Reading a minibinder's interface with ribosomal protein bL9

An arginine projects from a loop near the start of bacterial large ribosomal subunit protein bL9, offering a positive charge and a long stalk to pack against. The site around it also takes in helical tyrosines and a strand phenylalanine.

The target sequence: MKIILLQSVRGLGDPGQLVNVKSGYARNYLIPNDMAIYATKGNISQAEFQIAKTKELEEKRIAELQEVCNKLNKVTLKYELQASEEDKLFGSVTPQMVSEQLLENGFNVEKKDIAIPDPIKSIGSHYVDIFLHKDVVAKVKVKVKALSV

The starting binder, 80 residues long: GPEDFAGVEFKDFDDMYDFFKEHAEEVYEEPEHAKEMAEEIEKNPGDPAFAYEMYQILRAEGFSESVAENFKEVLLRRPQ

The predicted pose of the binder on its target:
């Protein structure tokens, strides 16, 4: 499938480039995220206008998401969980658990958009990454306390 | 197709990287793009943004949630 890039895409190229990609990559990721458009004759002739429009819309989207990111950066999620006498959890805090508690705090974040690079398996303070956009990442503090026993 | 790999699990970075190089045609139409992404995989150890980008690409191409998540997890564990 031939597409025109509307922004720089890792491994593919720069805005305005005509590239050949798998249909799933284009239809399910690049086009829905405004990273590319179909390489039709009309779109090729108007690529410069579409790139400029996409840049403007993307800048507005990033600004809006940065505001949400700033709010998330101030959030602390608190868990009281059963732990061993050595402060080890019997399980871990998962992206699903974080997603559910963020929703209770008014943030609709899917588990696929949550990263926990350092698994949360102990009592203490931890951080998780929330991907609002490829360029907008919030860090949410997670505090785990022992449930009485 | 990508669905043929539904049971695949990567034990470490090298196992994941060998899988990517062997099956890059399932993700990229052009060999040049596959080669450039292989280089990006080597250049970005432990980068959460890159790991999620690869997860999204694999899911978009039809790889299972377990394969895409494991690929992402292995990318995240590689020390910088």
């Amino acid at each position: 499938m031939k597409i025109i890039l509307l922004q720089s895409v890792r491994g593919l190229g720069d805005p305005g480039q005509l590239v050949n990609v798998k249909s799933g990559y284009a239809r399910n990721y690049l086009i829905p995220n405004d990273m590319a458009i179909y390489a039709t004759k009309g779109n090729i002739s108007q690529a410069e206008f579409q790139i400029a429009k996409t840049k403007e819309l993307e800048e507005k989207r990033i600004a809006e998401l940065q505001e949400v990111c700033n709010k998330l950066n101030k959030v602390t999620l608190k868990y009281e969980l059963q732990a061993s006498e050595e402060d080890k959890l019997f399980g871990s805090v998962t992206p699903q658990m974080v997603s559910e508690q963020l929703l209770e705090n008014g943030f609709n974040v899917e588990k696929k958009d949550i990263a926990i690079p350092d698994p949360i398996k102990s009592i203490g303070s931890h951080y998780v990454d929330i991907f609002l956009h490829k360029d907008v990442v919030a860090k949410v503090k997670v505090k785990v306390k022992a449930l009485s026993v | 197709g990508p669905e043929d790999f539904a049971g695949v699990e990567f034990k470490d970075f090298d196992d994941m990287y060998d899988f990517f190089k062997e099956h890059a045609e399932e993700v990229y139409e052009e060999p040049e793009h596959a080669k450039e992404m292989a280089e990006e995989i080597e250049k970005n150890p432990g980068d959460p943004a890159f790991a999620y980008e690869m997860y999204q690409i694999l899911r978009a191409e039809g790889f299972s949630e377990s394969v895409a998540e494991n690929f992402k997890e292995v990318l995240l564990r590689r020390p910088q």

All structures and binding effects here are computed, and none has been tested by experiment. Mutations are always in the binder, and each mutant is compared with the current lead, initially the starting binder.

Q: What happens with M to S at position 37 and P to A at position 48?

A: The modelled interface deteriorates sharply. M37 lay against target R10 and P48 against target F131, and their smaller replacements only graze the target. Binder E40 also loses its salt bridge to R10, although binder D47 gains one.

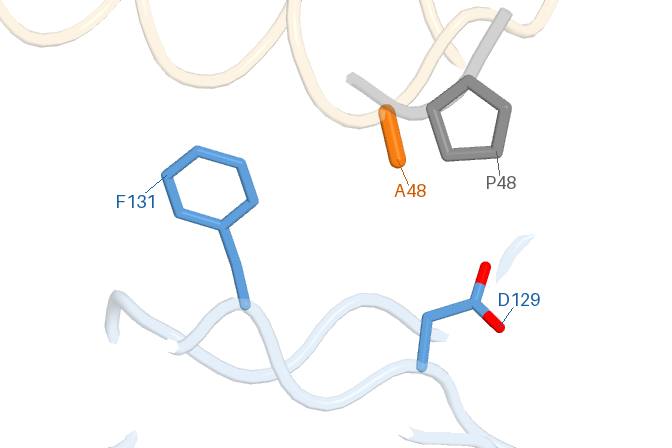
P to A at position 48 beside target D129 and F131, with the old side chain gray, the new one orange and target residues blue. The close-ups each come from a single predicted structure, whose polar contacts are dashed; only those that persist from model to model count as bonds in the text.

Q: What about V to A at position 27 with E to D at position 61?

A: Predicted binding is greatly reduced, and no reliable pose emerges. V27 only brushed the target, while E61 touched target K22, G24 and Y25 and hydrogen-bonded to the Y25 backbone. The shorter aspartate may not reach as far.

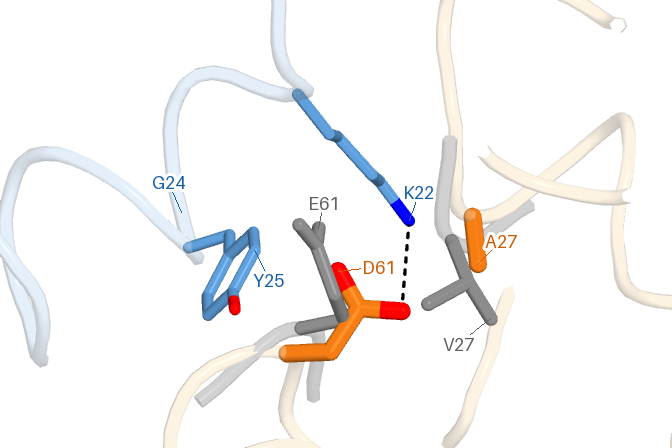
V to A at position 27 and E to D at position 61, near target K22, G24 and Y25.

Q: How does E to D at position 53 fare with E to R at position 61?

A: This mutant is predicted to bind far more weakly and cannot be placed with confidence. Shortening E53 may strain its salt bridge to target R10, and R61 could bring positive charge near target K22.

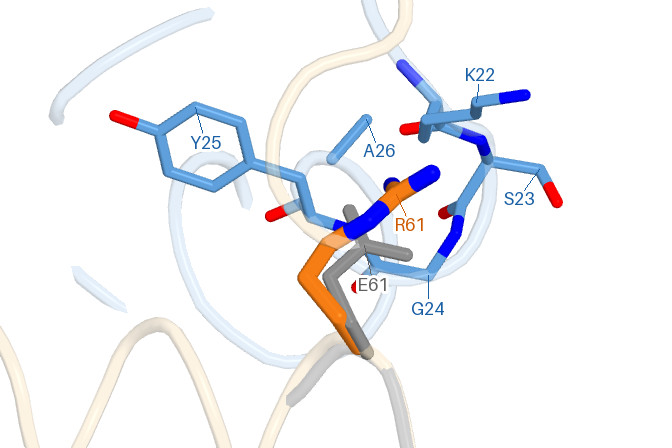
E to R at position 61, overlaid on the earlier pose near target K22 and Y25.

Q: And E to K at position 40 with F to Y at position 50?

A: Predicted binding falls steeply, leaving the pose uncertain. Both original residues met target R10, E40 through a salt bridge. Lysine would turn that attraction into repulsion, and tyrosine's hydroxyl may crowd the spot.

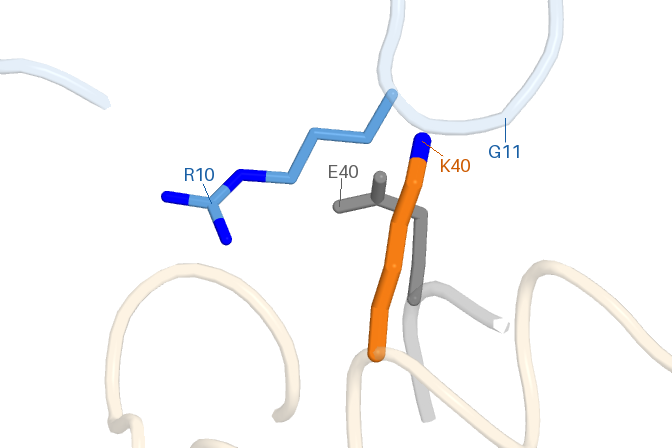
E to K at position 40 beside target R10 and G11.

Q: What follows from Q to S at position 56 and I to R at position 57?

A: The modelled interface deteriorates badly, with no dependable pose. Q56 rested on target Y29, and I57 on target Y25 and Y29. A short serine and a charged arginine probably cover these rings poorly.

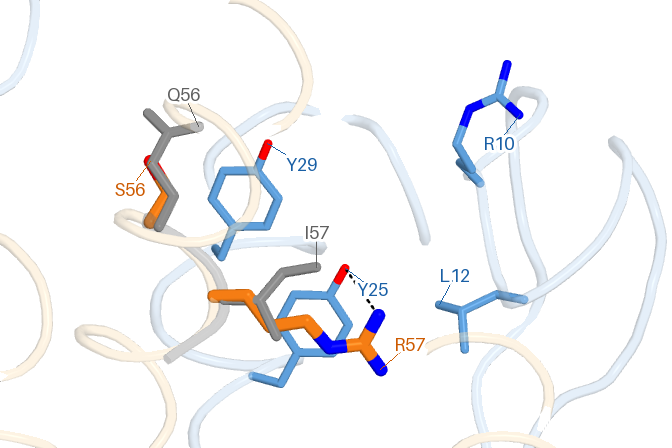
Q to S at position 56 and I to R at position 57, near target Y25 and Y29.

Q: What about E to V at position 61 with L to Y at position 76?

A: The modelled interface improves, and this mutant becomes the current lead. V61 gives up glutamate's hydrogen bond but keeps a nonpolar contact with target Y25. Where L76 had no lasting contact, Y76 reaches target P117 and hydrogen-bonds to target D129. Either mutation could be responsible.

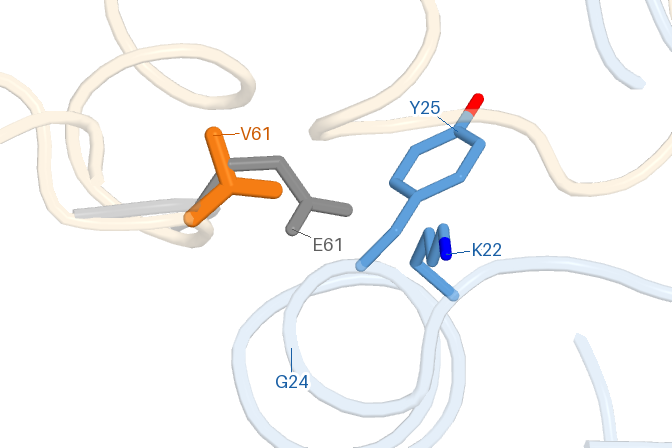
E to V at position 61 beside target K22, G24 and Y25.

Q: How does Y to L at position 28 fare with P to E at position 48?

A: Predicted binding is much reduced. Y28 spanned target L12 and Y25, but leucine reaches only Y25. E48 trades proline's contact with target F131 for a likely repulsion from target D129. Binder M37 and E53 also leave target R10, while binder D47 pairs with it.

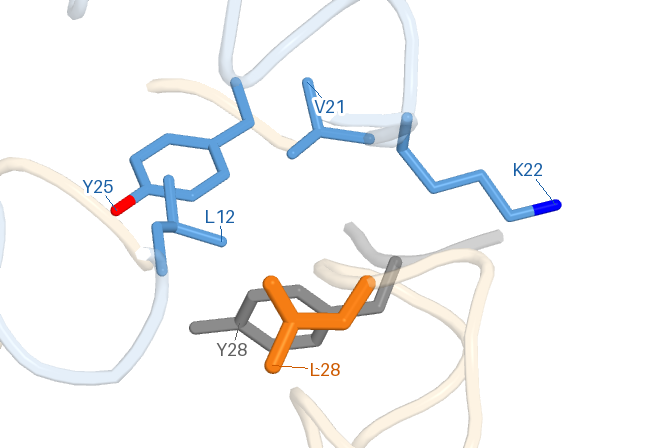
Y to L at position 28 near target L12 and Y25.

Q: What happens with A to L at position 49 and K to Q at position 72?

A: The mutant is predicted to bind more tightly and becomes the current lead. A49 hardly reached the target, whereas L49 nestles against target F131, D135, V136 and V137. Position 72 stays peripheral, so filling this largely nonpolar patch is the likelier, though unproven, explanation.

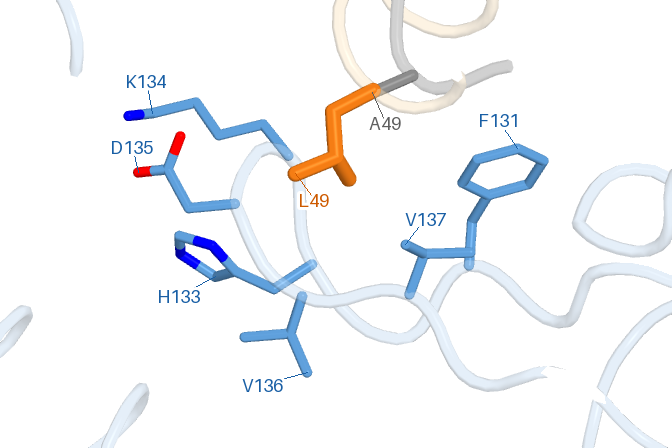
A to L at position 49 among target F131, D135, V136 and V137.

Q: And E to I at position 25 with E to P at position 53?

A: Predicted binding drops drastically, and no convincing pose remains. E25 only skimmed target K22. Proline removes E53's salt bridge to target R10 and may also distort the binder's third helix.

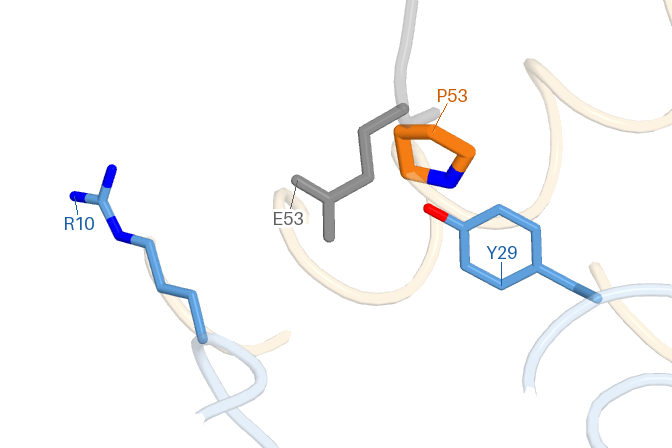
E to P at position 53 near target R10 and Y29.

Q: What follows from E to R at position 25 and I to Q at position 57?

A: The modelled interface deteriorates. R25 gains a backbone hydrogen bond to target K22, but binder V27 loses the one it now makes there. Polar Q57 keeps target Y25 and loses target Y29, suggesting that isoleucine suits these rings better.

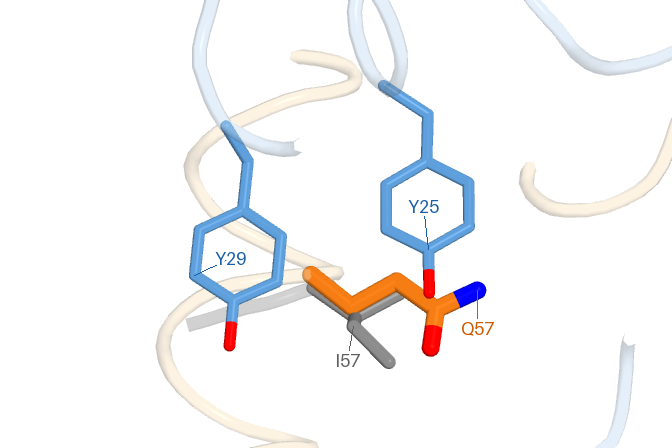
I to Q at position 57 beside target Y25 and Y29.

Q: What about E to L at position 25 with Y to V at position 52?

A: Predicted binding is reduced. Again position 25 gains a backbone bond to target K22 as binder V27 loses its own. Y52 hydrogen-bonded to target D113 and leaned on target F131; valine, shorter and lacking a hydroxyl, makes no lasting contact.

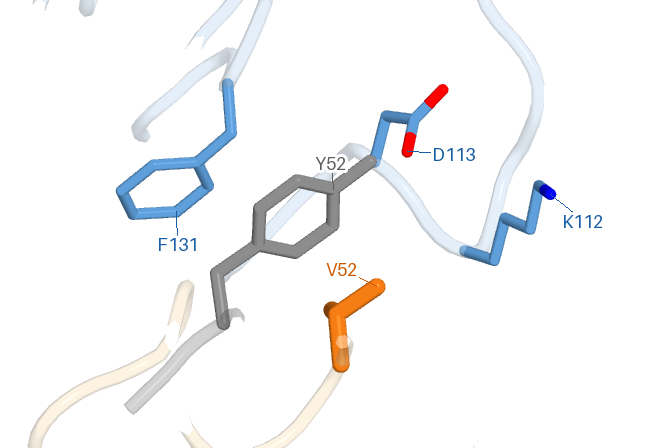
Y to V at position 52 near target D113 and F131.

Q: How does E to Y at position 29 fare with L to E at position 49?

A: Much weaker binding is predicted. The new tyrosine still touches target N20, V21 and K22 but cannot form glutamate's salt bridge to K22. E49 leaves the target F131 patch, plausibly because charge suits it poorly, and binder Y52 loses its contacts too.

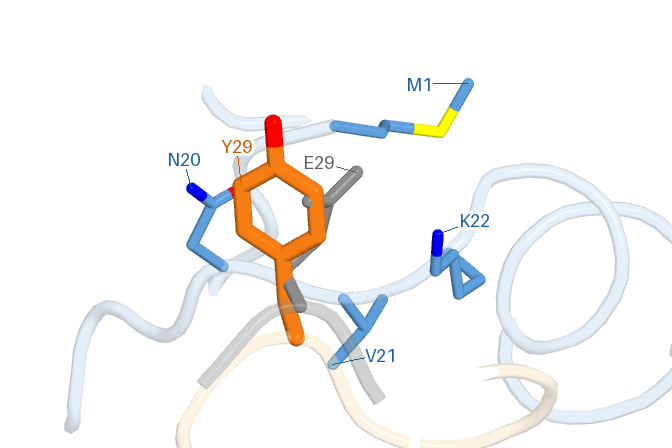
E to Y at position 29 beside target N20, V21 and K22.

Q: What happens with V to A at position 27 and Y to L at position 28?

A: The modelled interface deteriorates severely. The original pair covered target L12 and Y25, with V27 bonded backbone to backbone with target K22. The smaller pair only grazes K22, probably leaving this corner underfilled.

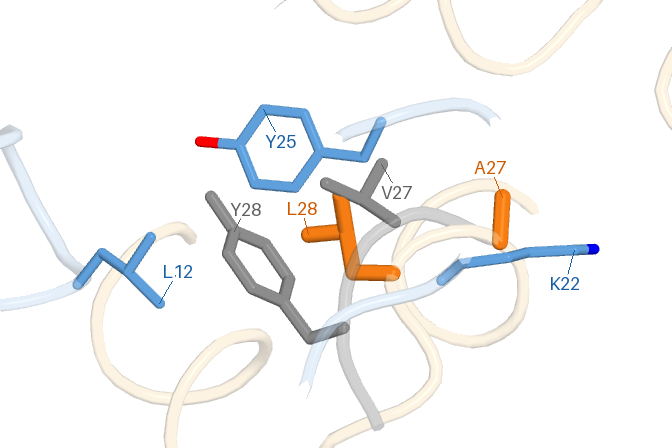
V to A at position 27 and Y to L at position 28, near target L12, K22 and Y25.

Q: And H to N at position 33 with L to A at position 49?

A: This mutant is predicted to bind more weakly. N33 keeps target L12 and bonds to the backbone of target G11, but loses target V19. A49 once more only skims the target F131 patch, consistent with a need for bulk there.

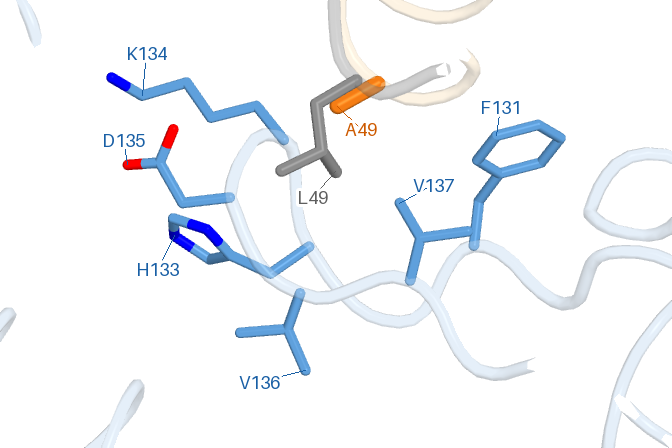
L to A at position 49 near target F131, K134 and V137.

Q: What follows from D to E at position 4 and V to T at position 67?

A: Predicted binding is improved, making this the current lead. Neither position holds a steady contact with the target before or after, so the contacts do not explain the gain.

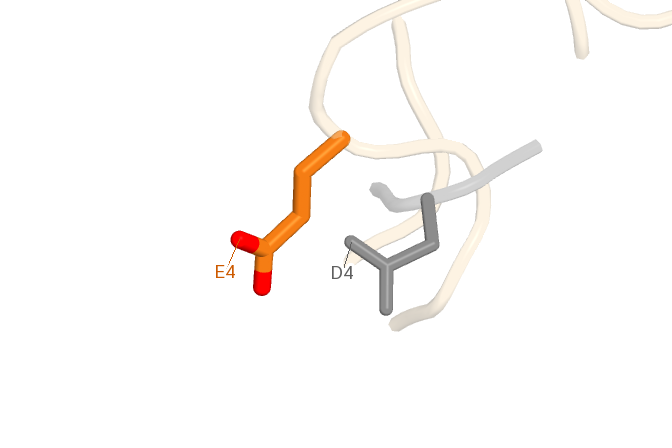
D to E at position 4, with the earlier binder overlaid on the new pose and no target residue near enough to draw.

Q: What about F to Y at position 50 with Y to V at position 76?

A: Predicted binding is greatly reduced, without a trustworthy pose. Valine cannot supply Y76's hydrogen bond to target D129 and probably falls short of target P117. Tyrosine at position 50, by target R10, has now twice accompanied a lost pose, though never alone.

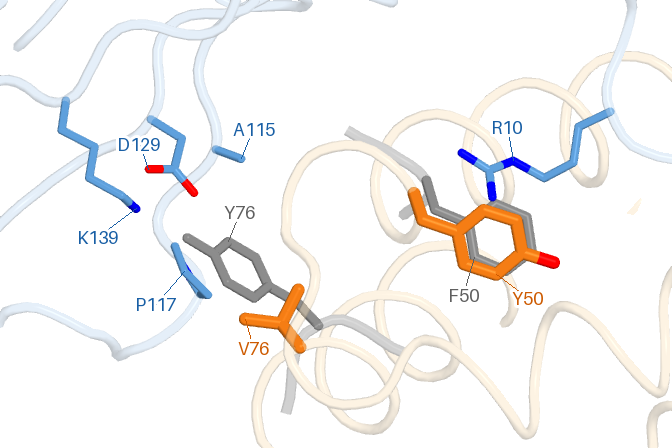
F to Y at position 50 and Y to V at position 76, near target R10, P117 and D129.

Q: How does E to Q at position 29 fare with E to L at position 53?

A: The modelled interface deteriorates heavily, and the pose is unresolved. Both mutations remove negative charges, probably costing the salt bridges from E29 to target K22 and from E53 to target R10.

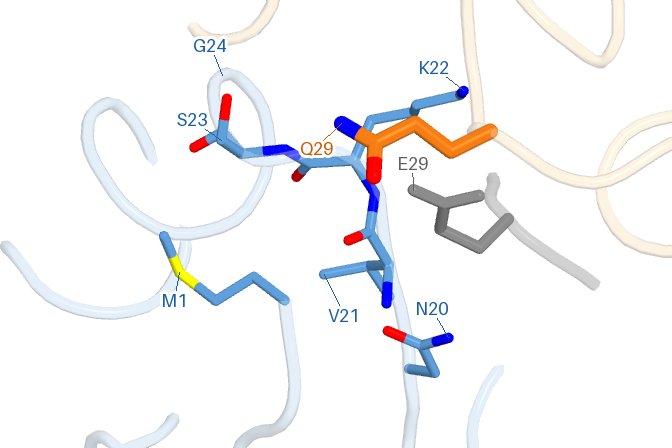
E to Q at position 29, overlaid on the earlier pose near target N20, V21 and K22.

The best design overall carries E4, L49, V61, T67, Q72 and Y76. It has a confidently modelled interface and is predicted to bind far more tightly than the starting binder.

Its sequence: GPEEFAGVEFKDFDDMYDFFKEHAEEVYEEPEHAKEMAEEIEKNPGDPLFAYEMYQILRAVGFSESTAENFQEVLYRRPQ

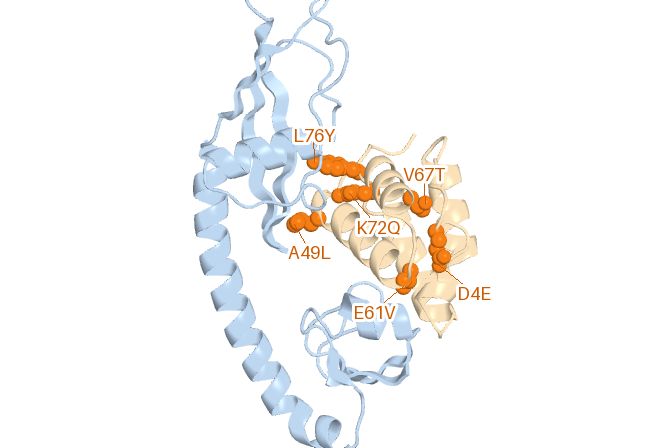
The final complex, with the target pale blue, the binder pale orange and side chains that differ from the start as orange spheres.

Since mutations came in pairs, each position's preference is an inference. The predictions favor acidic partners for the target's positive charges: binder E40 and E53 at target R10, flanked by binder M37 and F50, and binder E29 at target K22. They favor covering target L12, Y25 and Y29 with nonpolar or aromatic side chains from binder V27, Y28, H33, I57 and V61. Around target F131, they favor binder P48, a bulky nonpolar L49, and tyrosines at 52 and 76 that hydrogen-bond to target D113 and D129.

The predictions disfavor shortening, neutralizing or reversing those glutamates, shrinking the packing residues, adding a hydroxyl at binder position 50, and placing charge at binder positions 48, 49 or 57.